Researcher: A lysine on a helix of our target, an alanine racemase N-terminal domain-containing protein from Pseudomonadota, sits among acidic, polar and aromatic side chains of a nanobody binder.

The target sequence is: MELFQVIHSVDRPKVAQTIARLAQEMGHCPEVFLQINTGEEPQKAGVMPSEADAFVAEARALDLPLRGLMCIPPVEEEPSLHFALLAKIAERNGLSGLSMGMSGDFESAIALGATHIRVGSAIFGERAYG

The starting binder is: QVQLAETGGGLVQPGGARTLSCAASESILFFGEGGWYRQAPGKPRELVAEIFRGGSKLYGDSLKGRFTISRDNAANTVNLQMNNLAPEDTALYYCNALIGIGRRGVFYWGQGTQVTVSS

In silico complex, binder last:
């Protein structure tokens, strides 16, 4: 299978390190988005915004094909605030890829510069290996 | 129209201290994300400090320990305490803050306030 995948949920350094090791063994790596916990919810995936610059630096040091950043805003909060923060962090780190927006908020995400939009669990869940 | 106003700049002697303050021009919901940046002549703008909605903070590598960022939610301000100032800290200091108007969040830049460290 030569189909390329994009990894949208690299949510902590250990995952990034594992992907880098496997990519070296396989000789290929799909594009990677680092997940930022813009809501600062301890039970949710992603690094805290204050750690994002260091996380980007680590992913680059691992030679990951880093495309951009991703966030999943808290369900009860205005998503455009989280998208604005994500875009600022990405710009500061020289990243053009923004994976943000869902079916209900994609217009706000596009207005804030989203380059990739998630629809449901399309990357992993709905593609459920079928 | 939202505007950010920086105050607290000016001339200070080496070793001195300054507090910069950044305030929004209108009463609006404020998500507490904000930061301070600076630009010295002939140099690119650099991060000085940033504070996030949950209270965590990020400082520029060369500035840790001398500068402290804080937020006053009642006053809608983001403040930068600068201690032990040196001539290298001379720069135009800019505020950048996330302002929520209605259901939209946008980062705004201030016009900048000059800090000059000289004897």
């Amino acid at each position: 299978m030569e189909l390329f995948q994009v990894i949208h949920s690299v949510d902590r350094p250990k995952v990034a390190q594992t992907i880098a090791r496997l990519a070296q063994e396989m000789g290929h790596c799909p594009e990677v988005f680092l997940q930022i916990n813009t809501g600062e919810e301890p039970q949710k995936a992603g690094v805290m915004p204050s750690e994002a610059d260091a996380f980007v630096a680590e992913a680059r040091a691992l030679d990951l094909p880093l495309r951009g950043l991703m966030c999943i805003p808290p369900v009860e909060e205005e998503p455009s605030l989280h998208f604005a923060l994500l875009a600022k962090i990405a710009e500061r780190n020289g990243l053009s890829g923004l994976s943000m927006g869902m079916s209900g908020d994609f217009e706000s995400a596009i207005a804030l510069g989203a380059t990739h939009i998630r629809v449901g669990s399309a990357i992993f869940g709905e593609r459920a290996y079928g | 129209q939202v505007q950010l106003a920086e105050t607290g700049g000016g001339l200070v002697q080496p070793g001195g201290a300054r507090t910069l303050s950044c305030a929004a021009s209108e009463s609006i919901l404020f998500f507490g994300e904000g930061g301070w940046y600076r630009q010295a002549p002939g140099k690119p703008r650099e991060l000085v400090a940033e504070i996030f909605r949950g209270g965590s903070k990020l400082y520029g590598d060369s500035l840790k320990g001398r500068f402290t960022i804080s937020r006053d939610n009642a006053a809608n301000t983001v403040n930068l305490q600068m201690n032990n100032l040196a001539p290298e800290d001379t720069a135009l200091y800019y505020c950048n803050a996330l302002i929520g108007i209605g259901r939209r969040g946008v980062f705004y830049w201030g016009q900048g306030t000059q800090v000059t460290v000289s004897s």

Modeller: That is target K88, met by binder Y37, E50, N96 and F107. All structures here are computed, so every effect on binding is a prediction rather than a measurement.

Researcher: In the binder's CDR1, F31 rests against target L81. What does F31M do?

Modeller: It is predicted to be harmless, with no gain, so F31 stays. Methionine makes no lasting target contact, suggesting that the ring contributes little.

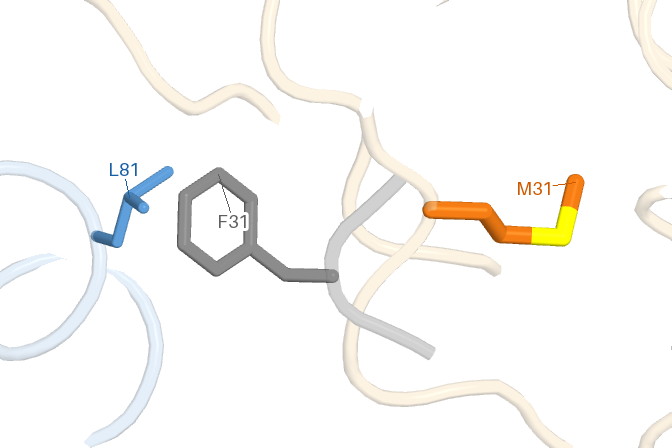
Binder edit F31M beside target L81, with the old side chain gray, the new one orange and target residues blue. Throughout, dashed lines are the polar contacts of just the one model drawn; some don't hold up in repeat predictions, and the text doesn't count them.

Researcher: Binder L98, in CDR3, also lies against target L81. What about L98F?

Modeller: This too is predicted to be harmless, and the starting design stands. Phenylalanine covers target S80, L81 and A84, but binder R103 loses its backbone hydrogen bond to S80. Gain and loss may cancel.

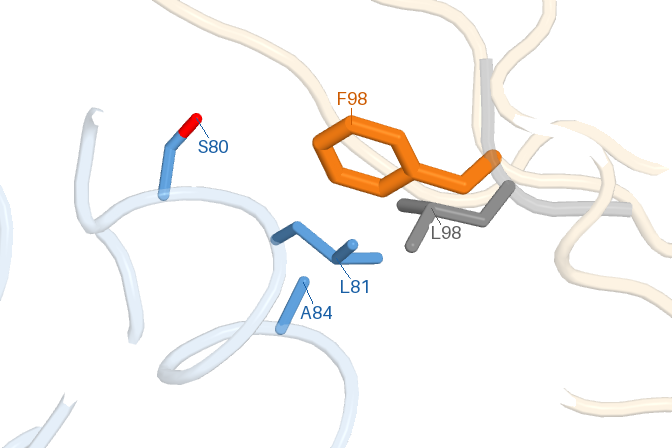
L98F with target S80, L81 and A84.

Researcher: In CDR2, binder G54 makes a backbone hydrogen bond to target E40. How does G54R fare?

Modeller: The edit is predicted to be helpful and gives the best design so far. Arginine keeps that bond and lays its side chain against E40, probably supplying packing that glycine cannot.

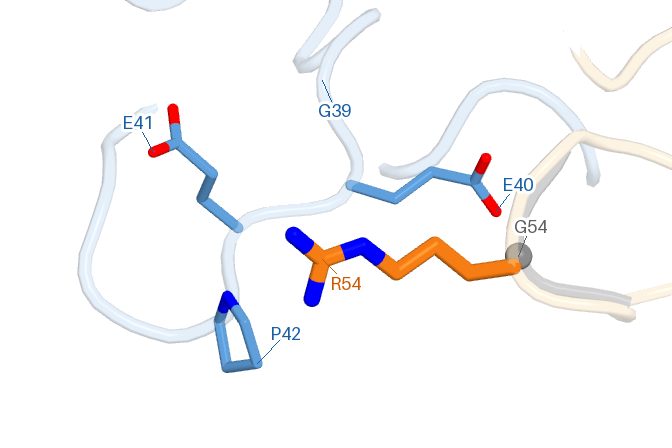
G54R with target G39, E40, E41 and P42.

Researcher: Binder R103, in CDR3, has that backbone bond to target S80. What happens with R103K?

Modeller: The prediction is a harmless swap, which is not kept. Lysine only grazes target E78 and S80; retaining a long, positive side chain may be enough here.

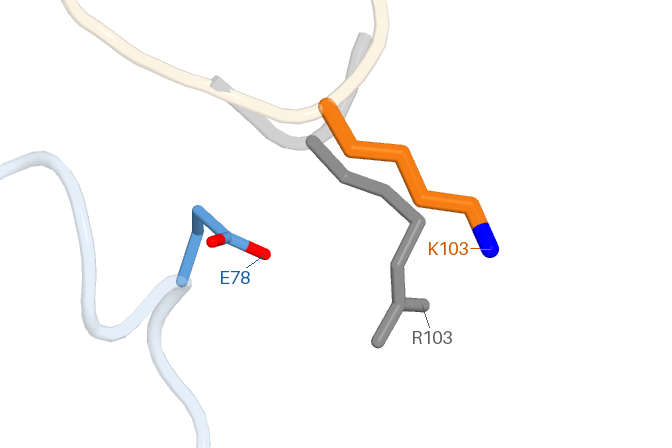
R103K near target E78.

Researcher: In the binder's CDR2, E50 forms salt bridges with target K88 and R92, R53 has a backbone bond to target E40 and a salt bridge with E77, and G55 brushes E40. What of E50D, R53N and G55Y together?

Modeller: They are predicted to be very harmful and are dropped. Binder D50 pairs only with R92, N53 keeps the backbone bond but loses E77, and Y55 merely skims target E40, P42 and M48. The lost charge pairs may matter, but no edit can be singled out.

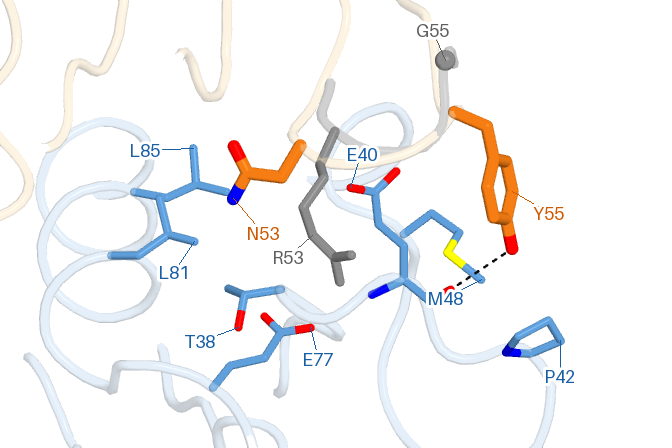
R53N and G55Y with target E40, P42, M48 and E77.

Researcher: Binder R53 still meets target E40 and E77, while L58 in CDR2 lightly touches target S50, D53 and R92. What about R53S with L58N?

Modeller: This pair is predicted to be helpful, and both edits join G54R in the best design so far. Binder S53 keeps the backbone bond and adds a hydrogen bond to E40, while N58 settles against target S50. These contacts may outweigh losing the salt bridges from binder position 53 to E77 and from binder E50 to target K88.

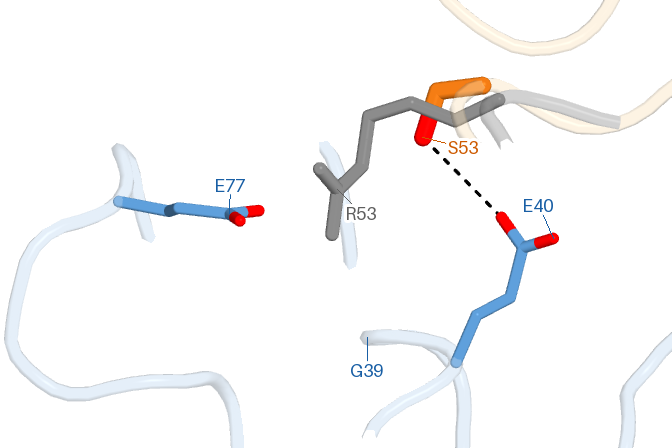
R53S with target G39, E40 and E77.

Researcher: Binder G55 brushes target E40, and G105 in CDR3 has a backbone bond to target S80. How do G55S and G105I fare?

Modeller: Together they are predicted to be strongly harmful, so both glycines remain. Serine still hardly meets E40, while isoleucine presses against target S80 and L81 without the backbone bond. Despite new contacts elsewhere, binder R103, Y37 and F107 lose links to target S80, K88 and L85, respectively. Bulk at binder position 105 may displace CDR3, though that edit is not isolated.

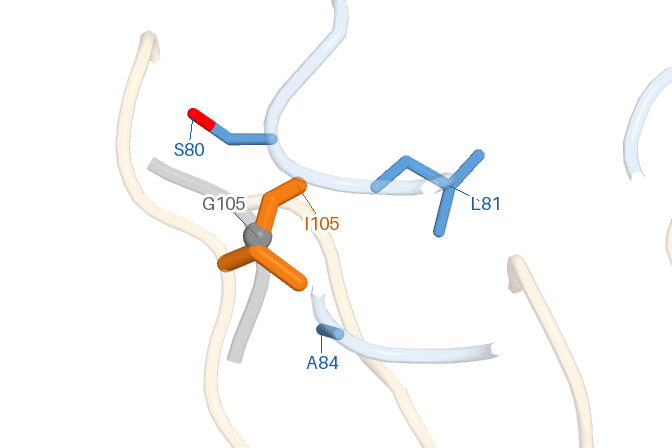
G105I with target S80, L81 and A84.

Researcher: Binder R103 still bonds through its backbone to target S80. What does R103K do alongside the revised CDR2?

Modeller: Again it is predicted to be harmless, leaving the best design so far unchanged. Here lysine keeps the bond and rests against target E78. A backbone contact plausibly tolerates either side chain.

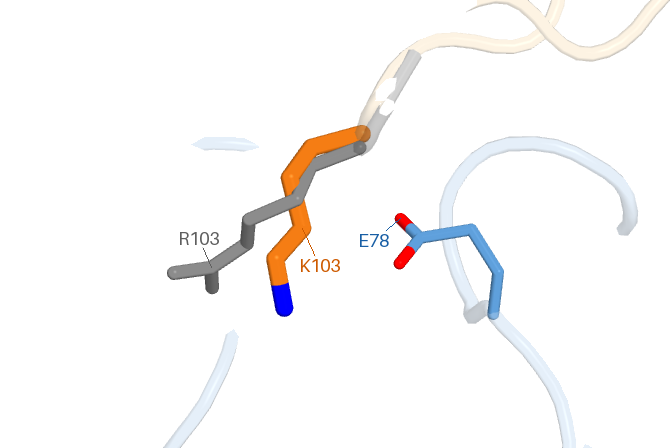
R103K beside target E78.

Researcher: Binder S56, in CDR2, bonds to target E40 through backbone and side chain. In CDR3, G100 grazes target L81 and R103 bonds to target S80. What about S56G, G100L and R103K?

Modeller: The combination is predicted to be helpful, and all three are carried forward. Binder G56 and K103 keep their backbone bonds, and L100 lies against target E78 and L81. Binder S53 loses its side-chain bond to E40, and N58 trades packing against target S50 for a hydrogen bond to target D53. The leucine's nonpolar cover is a plausible benefit, but the credit belongs to the set.

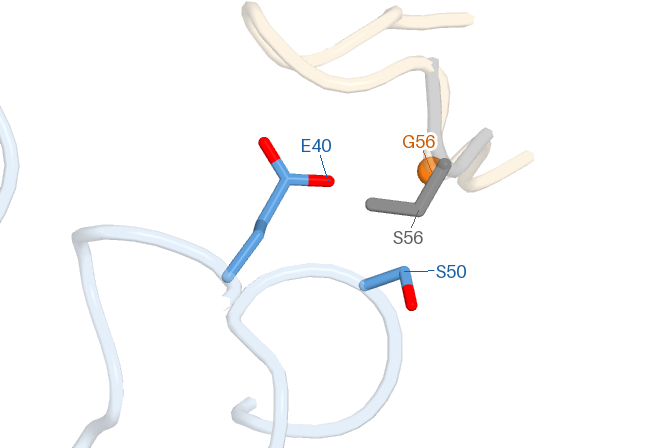
S56G with target E40 and S50.

Researcher: Binder R54 now has a salt bridge with target E77 besides its E40 contacts, and binder G105 bonds to target S80. What follows from R54Y and G105L?

Modeller: They are predicted to be severely harmful and are not kept. The binder has no reliable placement, so contacts cannot explain the result. Crowding near target S80 is one possibility.

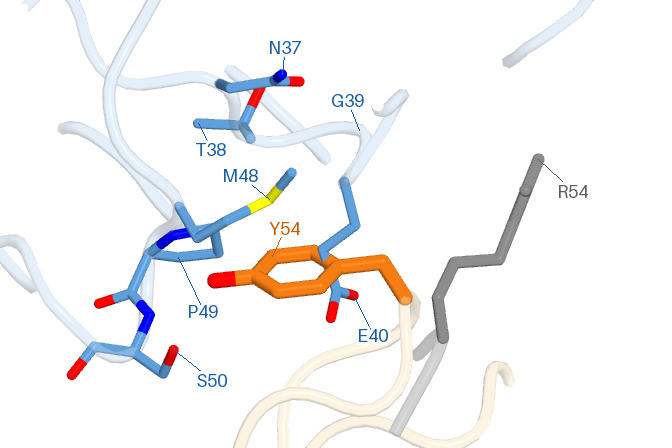
R54Y laid onto the earlier design's pose, with target G39, E40, P49 and S50.

Researcher: From the same contacts, with binder L98 against target L81, how do R54L, L98I and G105L fare?

Modeller: This set is also predicted to be very harmful and is discarded. Again no trustworthy bound arrangement emerges. Both designs remove the binder's R54 and G105, so either loss could contribute.

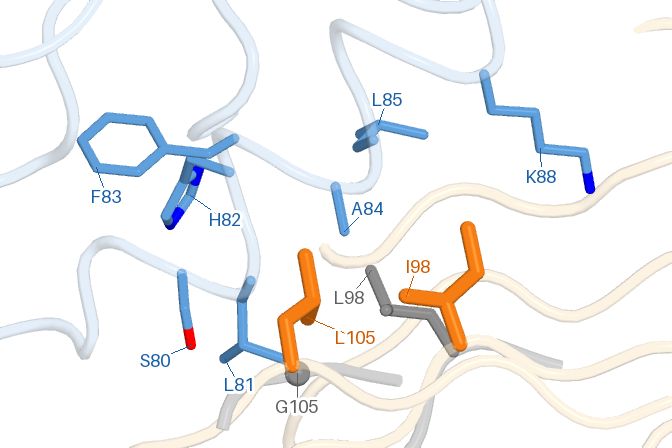
G105L and L98I laid onto the earlier design's pose, with target S80, L81, A84 and L85.

Researcher: Binder E50 pairs with target R92 but sits near target D53, another negative charge. What does E50W do?

Modeller: A very harmful effect is predicted, so E50 stays. The binder's position becomes uncertain. Tryptophan cannot form the salt bridge and may be too large, which probably outweighs any relief from repulsion.

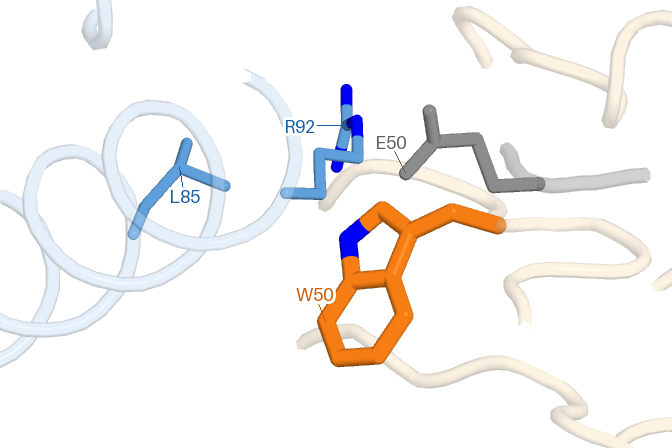
E50W with target L85 and R92.

Researcher: Binder F52, in CDR2, sits against target P49, S50 and L85, while binder S53 has a backbone bond to target E40. What about F52L with S53A?

Modeller: The pair is predicted to be harmful and is left out. Leucine keeps the ring's partners and reaches E40, and alanine keeps the backbone bond, but binder G56 loses its own to E40. Perhaps leucine fills the space less well, or the loop shifts.

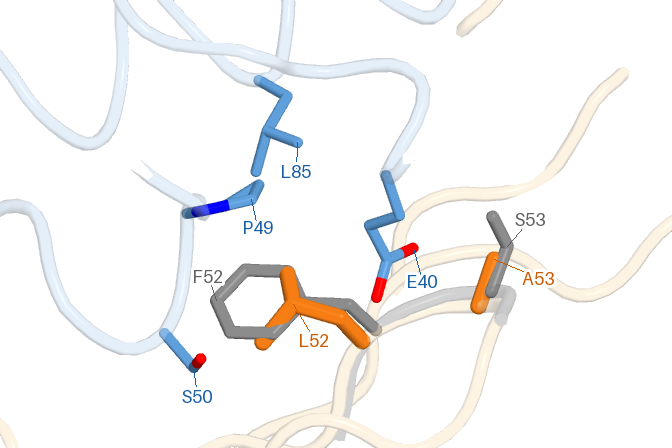
F52L and S53A with target E40, P49, S50 and L85.

Researcher: Binder L98 still touches target L81. How does L98Y fare?

Modeller: It is predicted to be highly harmful, so leucine remains. Tyrosine contacts target S80, L81 and A84, hydrogen bonding to S80 and the L81 backbone. However, binder L100 leaves L81, K103 loses its S80 bond, and Y37 switches from target K88 to R92. Since phenylalanine is tolerated in the starting design, the cause may be the hydroxyl or crowding with the newer L100.

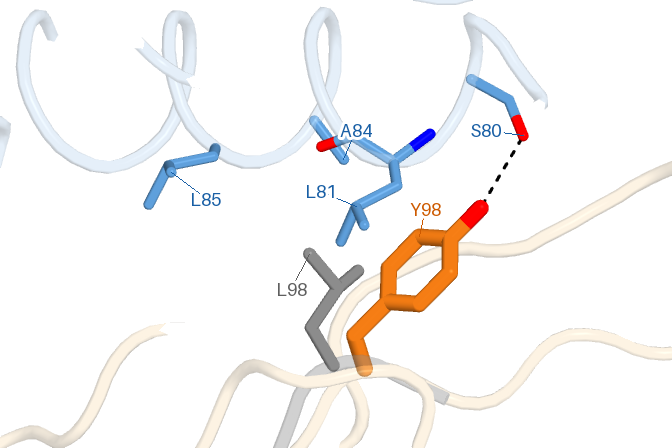
L98Y with target S80, L81, A84 and L85.

Researcher: Binder F52 meets target P49, S50 and L85, R54 holds target E40 and E77, and N58 bonds to target D53. What of F52Y, R54Y and N58L?

Modeller: These edits are predicted to be harmful and are not adopted. Binder Y52 keeps the same partners, and Y54 lies against target G39, E40 and E77, keeping the backbone bond but replacing the salt bridge with a hydrogen bond. Binder L58 touches S50 instead of bonding to D53. Weaker polar pairing may be responsible, although binder E50 regains target K88.

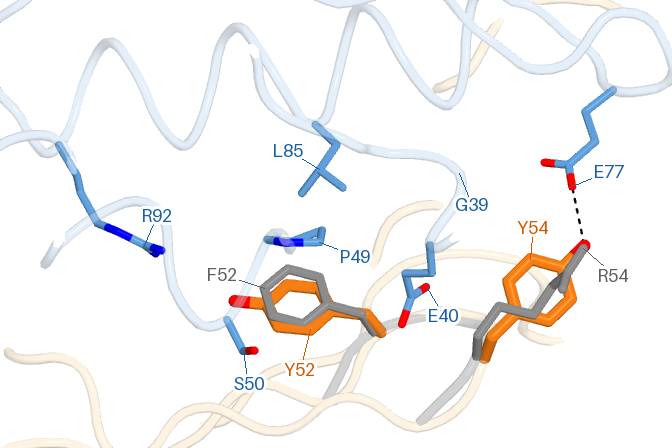
F52Y and R54Y with target G39, E40, P49, S50, E77 and L85.

Researcher: With binder E50 near target R92 and D53, and F52 against target P49, S50 and L85, what do E50D and F52G do?

Modeller: They are predicted to be very harmful, and neither is kept. Aspartate retains R92, but glycine only brushes target E40. Binder E33 loses a salt bridge with target K88, and N58 its bond to D53. Removing the ring probably leaves a gap, though the shorter acid may contribute.

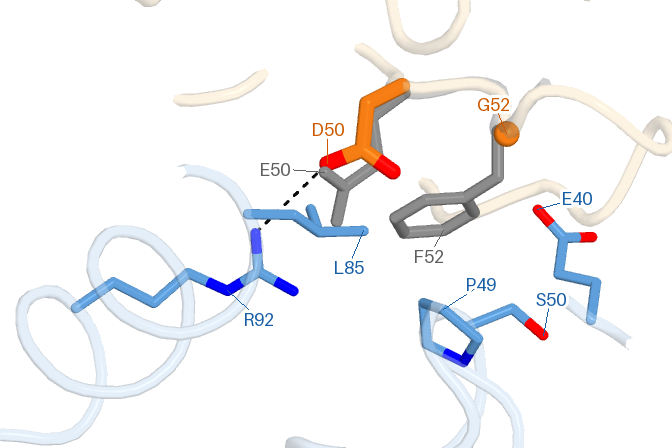
F52G and E50D with target E40, P49, S50, L85 and R92.

Researcher: Which design is best overall?

Modeller: The one carrying R53S, G54R, S56G, L58N, G100L and R103K. It is predicted to be far better than the start, with a confidently modelled interface.

Its sequence is: QVQLAETGGGLVQPGGARTLSCAASESILFFGEGGWYRQAPGKPRELVAEIFSRGGKNYGDSLKGRFTISRDNAANTVNLQMNNLAPEDTALYYCNALILIGKRGVFYWGQGTQVTVSS

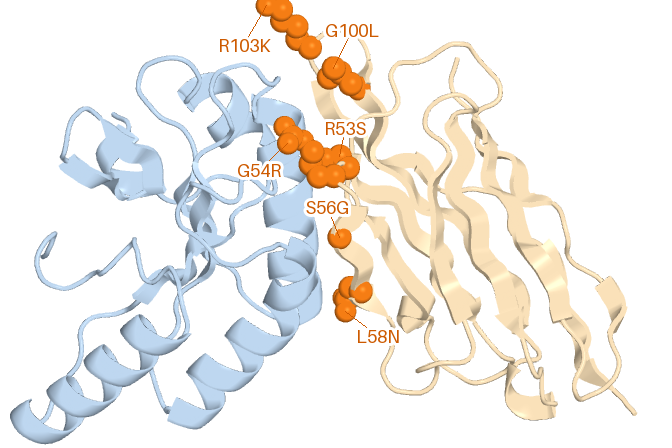
The whole final complex, with the target pale blue, the binder pale orange and side chains that differ from the start as orange spheres.

Researcher: What does this target want from a binder?

Modeller: The predictions favor a CDR2 whose backbone holds target E40 at binder positions 53, 54 and 56, with arginine at 54 also reaching target E77. Small residues at 53 and 56, and asparagine at 58 facing target D53, are favored within combined edits. Binder position 50 suits glutamate, paired with target R92, and 52 suits phenylalanine, against target P49, S50 and L85.

Along the helix, binder E33, Y37, N96 and F107 surround target K88, though no edit probes them. Leucines at binder 98 and 100 cover target L81, while the backbones of 103 and 105 hold target S80. Either arginine or lysine serves at 103.

The predictions argue against tryptophan at binder 50 and tyrosine at 98. From combined edits only, they also discourage replacing binder F52 or R54, shortening E50, or enlarging G55 or G105. Extra contacts appear to help only when the surrounding interface can accommodate them.